# Binder swaps against the PI3K delta RBD

The target is the PI3K-RBD domain of human phosphatidylinositol 4,5-bisphosphate 3-kinase catalytic subunit delta isoform.

Target sequence: NRALLVNVKFEGSEESFTFQVSTKDVPLALMACALRKKATVFRQPLVEQPEDYTLQVNGRHEYLYGSYPLCQFQYICSCLHSGLTPHLTMVH

Starting minibinder: SSIKEEVLRLLREAIRLAKELGDRILASLAEALYEIVREAVENGEEIDDEDLMLWARQLANQAKVSVDENAESAYEALKSVLEQMLKKLEEQQ

The predicted pose of the binder on its target:
Amino acid sequence: NRALLVNVKFEGSEESFTFQVSTKDVPLALMACALRKKATVFRQPLVEQPEDYTLQVNGRHEYLYGSYPLCQFQYICSCLHSGLTPHLTMVH
Amino acid sequence: SSIKEEVLRLLREAIRLAKELGDRILASLAEALYEIVREAVENGEEIDDEDLMLWARQLANQAKVSVDENAESAYEALKSVLEQMLKKLEEQQ
């Protein structure tokens, strides 16, 4: 059970957000965190639902789906093992 | 000063340098780590040594991106600051 920094952007935006996630979180929890961060930074009400998005690995046709903990996805494991930051995109 | 205070000092320098470079992603990572450590200090909480080392490595590895020649000295300074931070954390084991 590790804590990992991730960098998340929203499709069509140049702004990204960095925050901590647990490796036992599921993709839906990561997306919920990204939405809360966006709402806070832009001072907007949190009305969007994480279920309306898909989480994509930047620059690849690779998506983090399902109810598996983040540590079960190869991309996340590789980043964790190598000390790299996952770069992810919220796609609607 | 405690290790957390030293880490905060080094992260302030890293943030300044990342912003001077115009590297928004690197600044975002440094700011996120800064806030995590700052909150731990404010709340009197401990940070798992392995987690802090991992986050510092994530930041250092992010800083390896090539830059144009007019920004190269700032990246060297930034890399030096992050190496200092990693060394301090390794000494605390």

All structures and binding effects here are computed estimates, untested by experiment.

## Asp51Tyr

Problem: Is Asp51Tyr in the binder expected to enhance or reduce affinity?

Solution: It is expected to reduce it greatly. Asp51, on binder helix 3, forms a salt bridge with target Arg2. Tyrosine trades that charge for a bulky ring, and the mutant cannot be placed reliably on the target. The starting design remains the current lead.

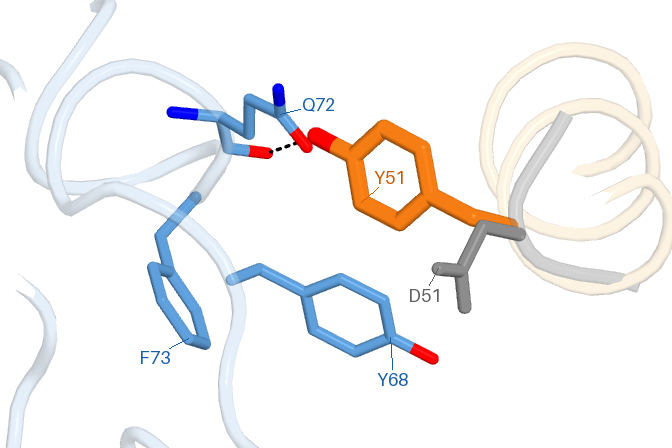
Asp51Tyr, with the old binder overlaid on the new pose, shows the old side chain in gray, the new in orange, and target Tyr68, Gln72 and Phe73 in blue. The close-ups each come from a single predicted structure, whose polar contacts are dashed; a bond that most other predictions lack is treated as absent in the text.

## Trp55Leu

Problem: Hypothetically, would Trp55Leu make binding worse or better?

Solution: Worse, by prediction. On helix 3, Trp55 lies against target Ala3, Leu5 and Gln20 and hydrogen-bonds to the Ala3 backbone. Leucine picks up target Leu4 but loses Gln20 and the hydrogen bond. Binder Ser28 also loses its bond to the backbone of target Thr18, so the cost may extend beyond position 55.

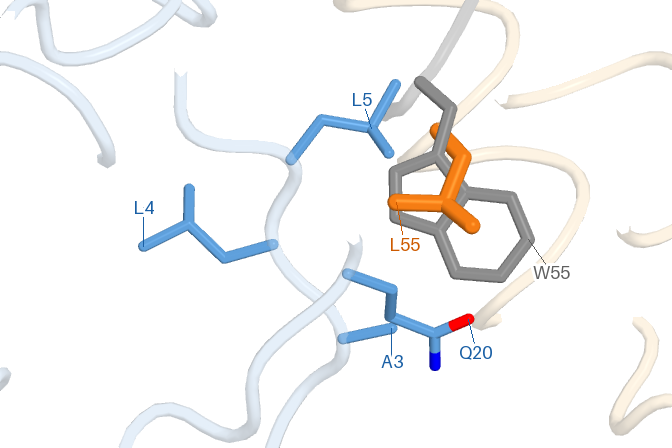
Trp55Leu beside target Ala3, Leu4, Leu5 and Gln20.

## Asp51Ile

Problem: Is Asp51Ile a neutral change for predicted binding?

Solution: Yes, roughly neutral. The salt bridge to target Arg2 disappears, and isoleucine only grazes target Ala3. The bridge therefore seems dispensable, suggesting that tyrosine's problem is size or shape.

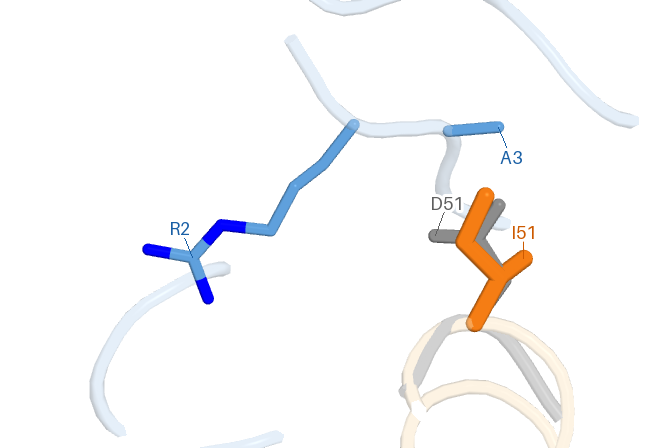
Asp51Ile beside target Arg2 and Ala3.

## Leu29Ile

Problem: Is the Leu29Ile mutant predicted to bind more strongly?

Solution: Yes, it is, and it becomes the current lead. At this helix 2 position, both side chains rest against target Thr18 and Thr85. Branching nearer the backbone may alter the fit, but the unchanged contacts do not explain the gain.

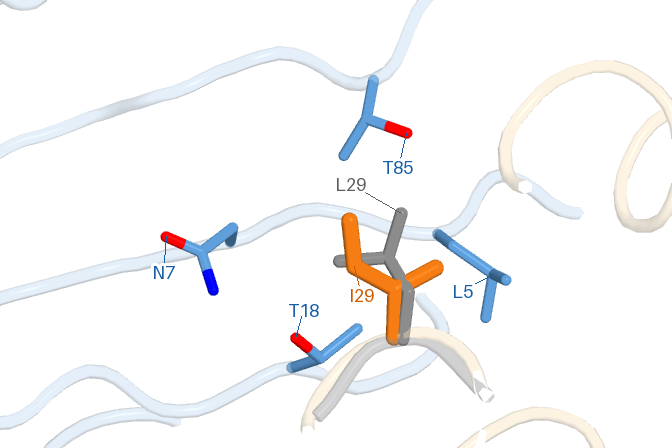
Leu29Ile among target Leu5, Asn7, Thr18 and Thr85.

## Lys19Arg/Asp23Asn/Ile29Ala/Ile36Thr

Problem: Suppose Lys19Arg/Asp23Asn/Ile29Ala/Ile36Thr were present. Would this be a poorer binder?

Solution: Yes, a much poorer one is predicted. The short Ala29 keeps target Thr18 but no longer reaches Thr85. Thr36 retains contact with target Gln20 and adds a hydrogen bond, while binder positions 19 and 23 make no lasting contact. Reduced hydrophobic bulk on helix 2 is a plausible cause, though no swap is isolated.

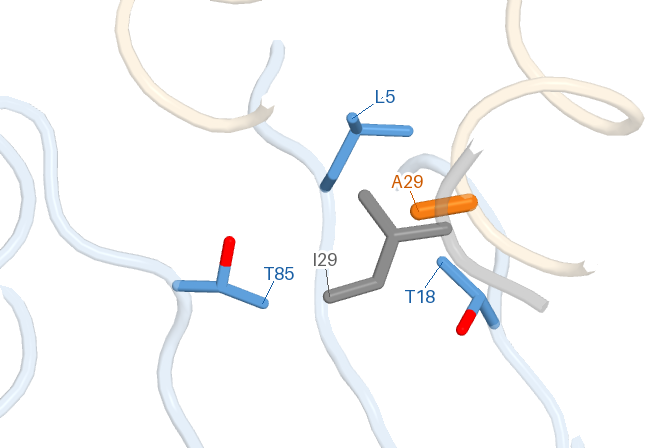
Ile29Ala beside target Leu5, Thr18 and Thr85.

## Ile25Glu/Ser28Glu/Leu54Val/Gln62Met

Problem: Does Ile25Glu/Ser28Glu/Leu54Val/Gln62Met leave binding unchanged?

Solution: No, predicted binding falls sharply. In the current lead, Ser28 and Gln62 hydrogen-bond to target Thr18 and His87 respectively, Leu54 meets target Leu80, and Ile25 skims the surface. The mutant has no dependable placement, so the effects of added charge and altered packing cannot be separated.

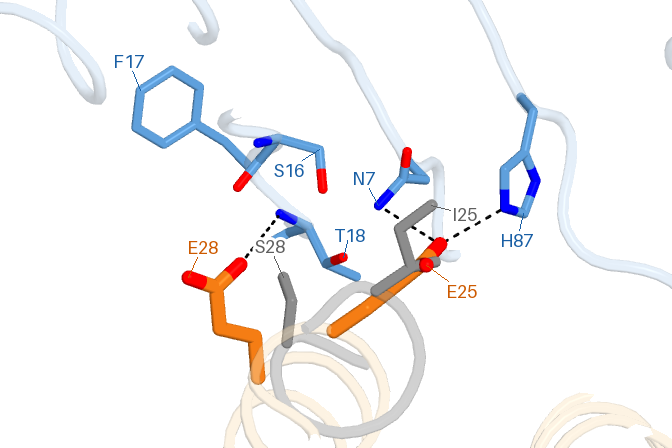
Ser28Glu and Ile25Glu near target Asn7, Ser16, Thr18 and His87.

## Arg24Lys/Ile25Glu/Ile29Leu/Trp55Phe

Problem: Is Arg24Lys/Ile25Glu/Ile29Leu/Trp55Phe expected to enhance or reduce affinity?

Solution: It is expected to do neither. Lys24 preserves the salt bridge to target Glu15, Glu25 leans on target His87, and Leu29 adds target Leu5. Phe55 cannot donate tryptophan's hydrogen bond but covers the same patch plus target Leu4. Bonds to target Arg2 are lost, so gains and losses may cancel.

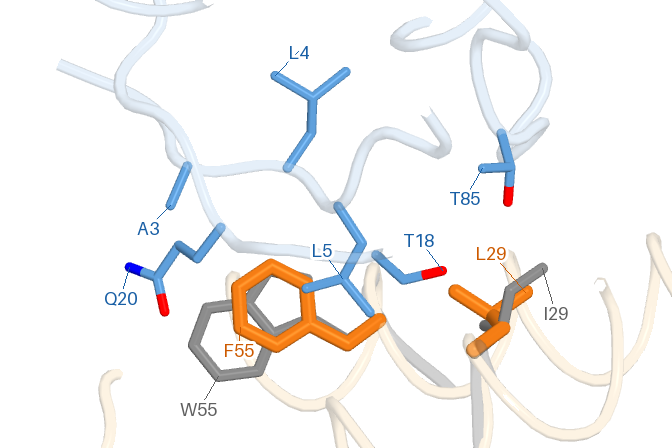
Trp55Phe and Ile29Leu with target Ala3, Leu4, Leu5, Thr18, Gln20 and Thr85.

## Glu50Trp/Asp51Trp/Leu54Trp/Arg57His

Problem: Hypothetically, would Glu50Trp/Asp51Trp/Leu54Trp/Arg57His make binding worse or better?

Solution: Far worse, by prediction. This stretch of helix 3 normally meets target Arg2 and Leu80 and brushes Gly83, but the mutant's position is uncertain. Crowding by large rings would agree with Asp51Tyr, although any of the swaps could contribute.

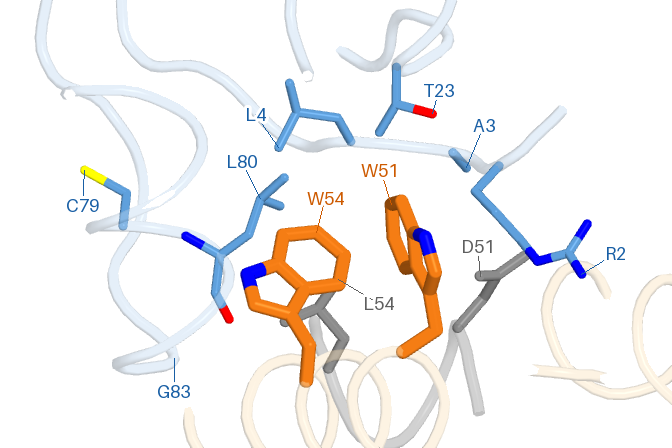
Leu54Trp and Asp51Trp near target Arg2, Ala3, Leu4 and Leu80.

## Ile29Val

Problem: Is Ile29Val neutral as far as modelled binding goes?

Solution: Yes, about neutral. The smaller valine keeps target Thr18 and loses Thr85, while binder Ser28 trades a bond to the Thr18 backbone for one to target Asn7. Losing Thr85 is thus unlikely, by itself, to explain the mutant containing Ala29.

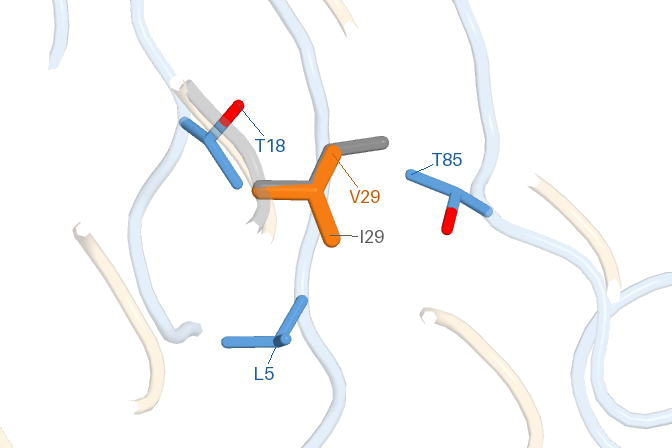
Ile29Val beside target Leu5, Thr18 and Thr85.

## Ala18Ile/Asp23Asn/Trp55Leu/Glu72Lys

Problem: Is the Ala18Ile/Asp23Asn/Trp55Leu/Glu72Lys mutant predicted to bind more strongly?

Solution: No, it appears comparable. Leu55 touches target Ala3 and Leu4, giving up Leu5, Gln20 and tryptophan's hydrogen bond. The other swapped residues have no stable target partners. The contacts do not explain why leucine is tolerated here but costly in the starting design.

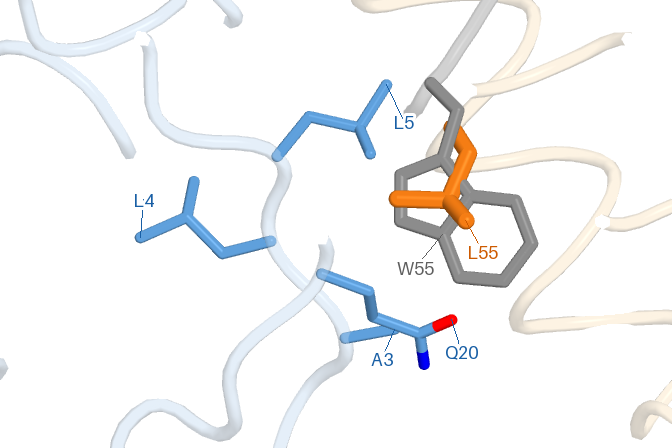
Trp55Leu with target Ala3, Leu4, Leu5 and Gln20.

## Arg24His/Asp51Leu/Trp55Asp/Gln62Ile

Problem: Suppose Arg24His/Asp51Leu/Trp55Asp/Gln62Ile were present. Would binding be poorer?

Solution: Yes, it is predicted to be far poorer. The original residues supply salt bridges to target Glu15 and Arg2, packing around Leu5, and a bond to His87. No trustworthy pose emerges for the mutant. Placing charged Asp55 against a largely nonpolar patch is one possible cause.

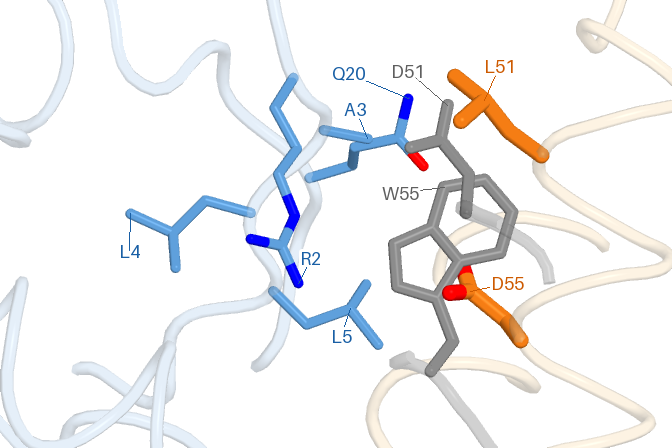
Trp55Asp and Asp51Leu near target Arg2, Ala3, Leu4, Leu5 and Gln20.

## Trp55Met/Gln62Ser/Val65Gln/Glu91Ala

Problem: Does Trp55Met/Gln62Ser/Val65Gln/Glu91Ala leave binding unchanged?

Solution: No, predicted binding rises slightly, and these swaps join Ile29 in the current lead. Flexible, nonpolar Met55 gives up target Ala3 and settles against Leu4, Leu5 and Gln20. Position 62 shifts its hydrogen bond from target His87 to Thr85, Gln65 brushes target Leu84, and Ala91 has no regular partner. Binder Asp48 and Glu50 gain salt bridges to target Arg2. No single swap can take the credit.

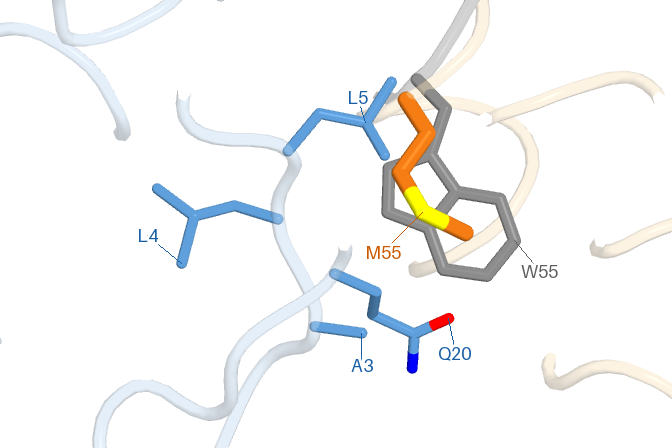
Trp55Met beside target Ala3, Leu4, Leu5 and Gln20.

## Met55Phe

Problem: Is Met55Phe expected to enhance or reduce affinity?

Solution: It is expected to do neither. Phenylalanine keeps methionine's partners and adds target Ala3, while binder Asp48 and Glu50 lose their bridges to target Arg2. The patch seems to accept either an aromatic ring or a flexible nonpolar chain.

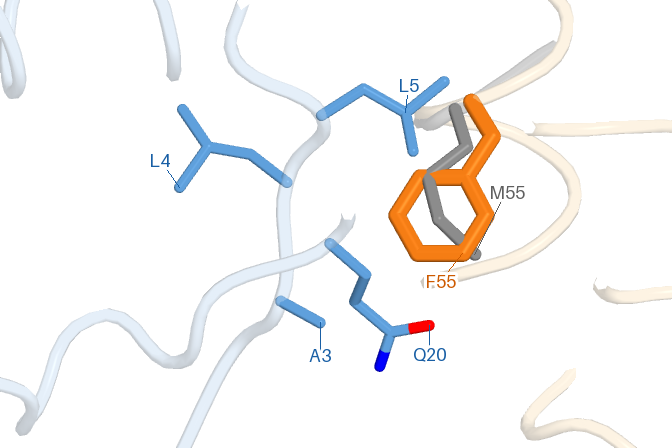
Met55Phe beside target Ala3, Leu4, Leu5 and Gln20.

## Asp48Trp/Gln58His/Asn61Leu/Gln65Met

Problem: Hypothetically, would Asp48Trp/Gln58His/Asn61Leu/Gln65Met worsen or improve binding?

Solution: It is predicted to worsen it greatly. In the current lead, Gln58 hydrogen-bonds to the target backbone at Leu5 and Leu84, and Asn61 does so at Ser82 and Gly83. Leucine's side chain cannot make such bonds, and histidine has a different geometry. That may explain why no reliable pose is found, but Asp48's bridge to target Arg2 is also removed.

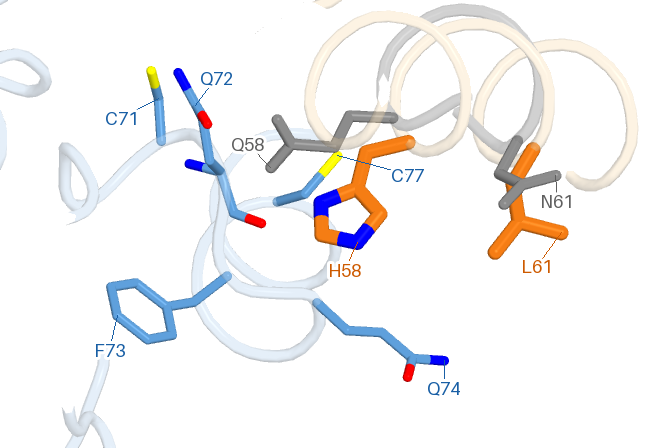
Gln58His and Asn61Leu, with the old binder overlaid on the new pose, near target Cys71, Gln72, Phe73, Gln74 and Cys77.

## Gln92His

Problem: Is Gln92His a neutral change for predicted binding?

Solution: Yes, essentially neutral. Neither side chain at this helix 4 position stays in touch with the target. Binder Glu50 loses its hold on target Arg2 without evident cost.

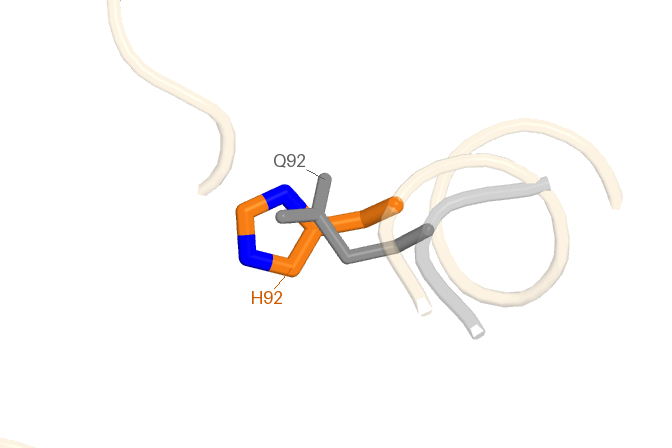
Gln92His, with no target residue near enough to draw.

## Ser28Leu

Problem: Is the Ser28Leu mutant predicted to bind more strongly?

Solution: No, it is predicted to bind much more weakly. Ser28, on helix 2, hydrogen-bonds to target Asn7 and Thr18. Leucine lacks the hydroxyl and only grazes target Ser16 and Thr18, and salt bridges from binder Arg24 and Asp48 also vanish. This lone swap suggests that the site needs a small polar residue.

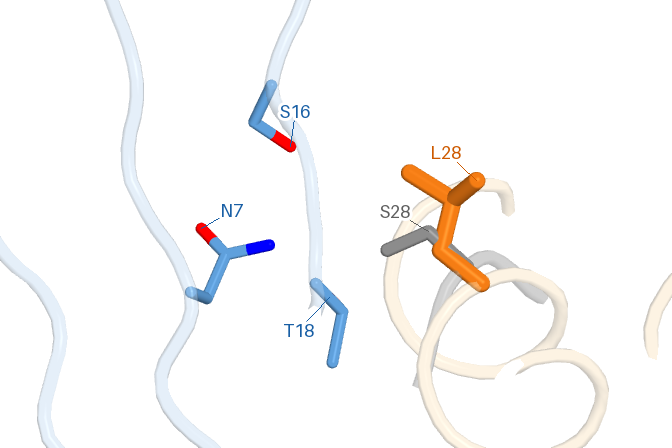
Ser28Leu beside target Asn7, Ser16 and Thr18.

## Glu50Gln

Problem: Suppose Glu50Gln were present. Would this be a poorer binder?

Solution: No, it is predicted to be about as good. On helix 3, glutamine still lies against target Arg2 and replaces the salt bridge with a hydrogen bond. With binder Asp48 and Asp51 nearby, this charge seems optional.

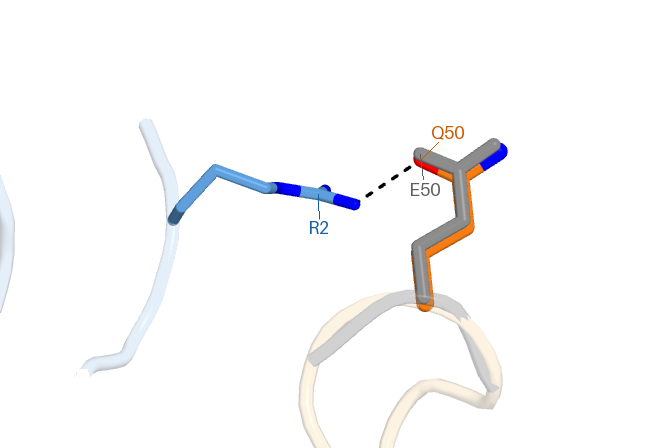
Glu50Gln beside target Arg2.

## Ile29Met

Problem: Does Ile29Met leave binding unchanged?

Solution: No, predicted binding goes up, and Met29 enters the current lead. Like isoleucine, it rests on target Thr18 and Thr85. Its longer, unbranched chain may fit their methyl groups better, though the contacts alone do not show why it helps.

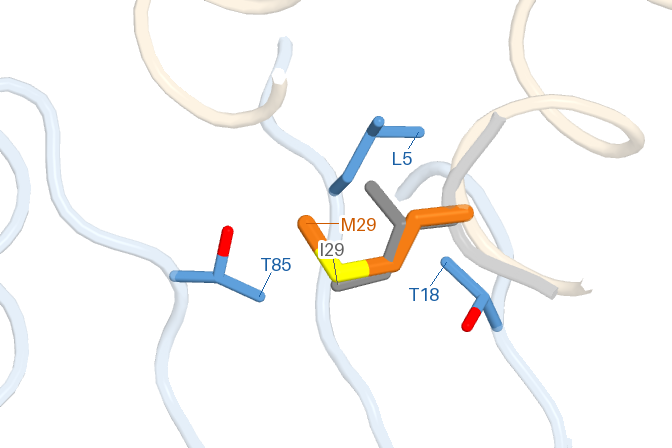
Ile29Met beside target Leu5, Thr18 and Thr85.

## Leu17Ile

Problem: Is Leu17Ile expected to enhance or reduce affinity?

Solution: It is expected to do neither, so the current lead stands. This helix 1 position makes no persistent target contact with either residue. Binder Arg24 loses its bridge to target Glu15, apparently harmlessly.

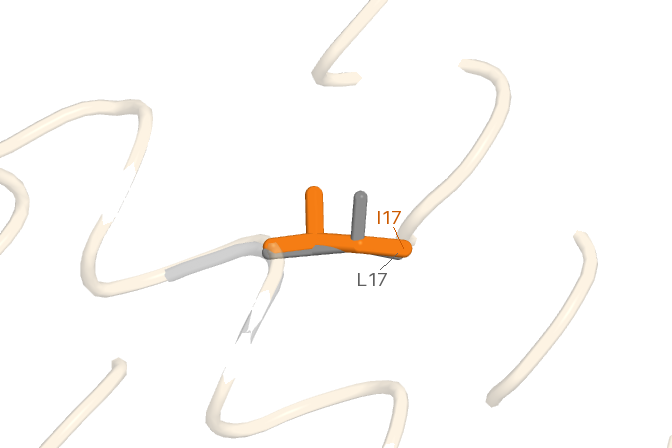
Leu17Ile, with no target residue near enough to draw.

## The final design

The best design carries Leu29Met/Trp55Met/Gln62Ser/Val65Gln/Glu91Ala. It is predicted to bind far better than the starting design, and its interface is modelled with confidence.

Final sequence: SSIKEEVLRLLREAIRLAKELGDRILASMAEALYEIVREAVENGEEIDDEDLMLMARQLANSAKQSVDENAESAYEALKSVLEQMLKKLEAQQ

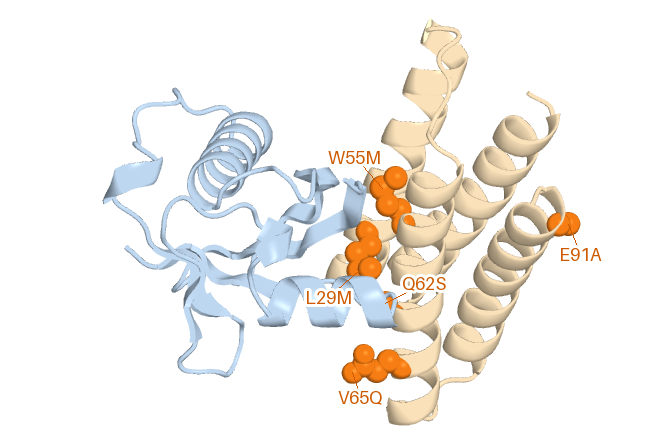
The whole final complex, with the target pale blue, the binder pale orange, and side chains that differ from the start as orange spheres.

## What this target wants from a binder

On binder helix 2, the predictions favor a small hydrogen-bonding serine at 28, facing target Thr18, and a nonpolar residue at 29 against target Thr18 and Thr85, with methionine the best tried. Binder Ala32 and Ile36 extend the packing over target Thr18 and Gln20.

On helix 3, they favor methionine or an aromatic residue at 55 to cover target Leu5 and its neighbors; leucine is less dependable. They also favor keeping the amides of Gln58 and Asn61, which bond to the target backbone, although neither is tested alone. Acidic residues at 48, 50 and 51 complement target Arg2, and binder Arg24 pairs with target Glu15, but individual salt bridges appear expendable.

The predictions argue most directly against leucine at 28 and tyrosine at 51. Combined swaps also suggest avoiding a charge at 55, clustered tryptophans near target Arg2, and shrinking positions 29 and 36 together.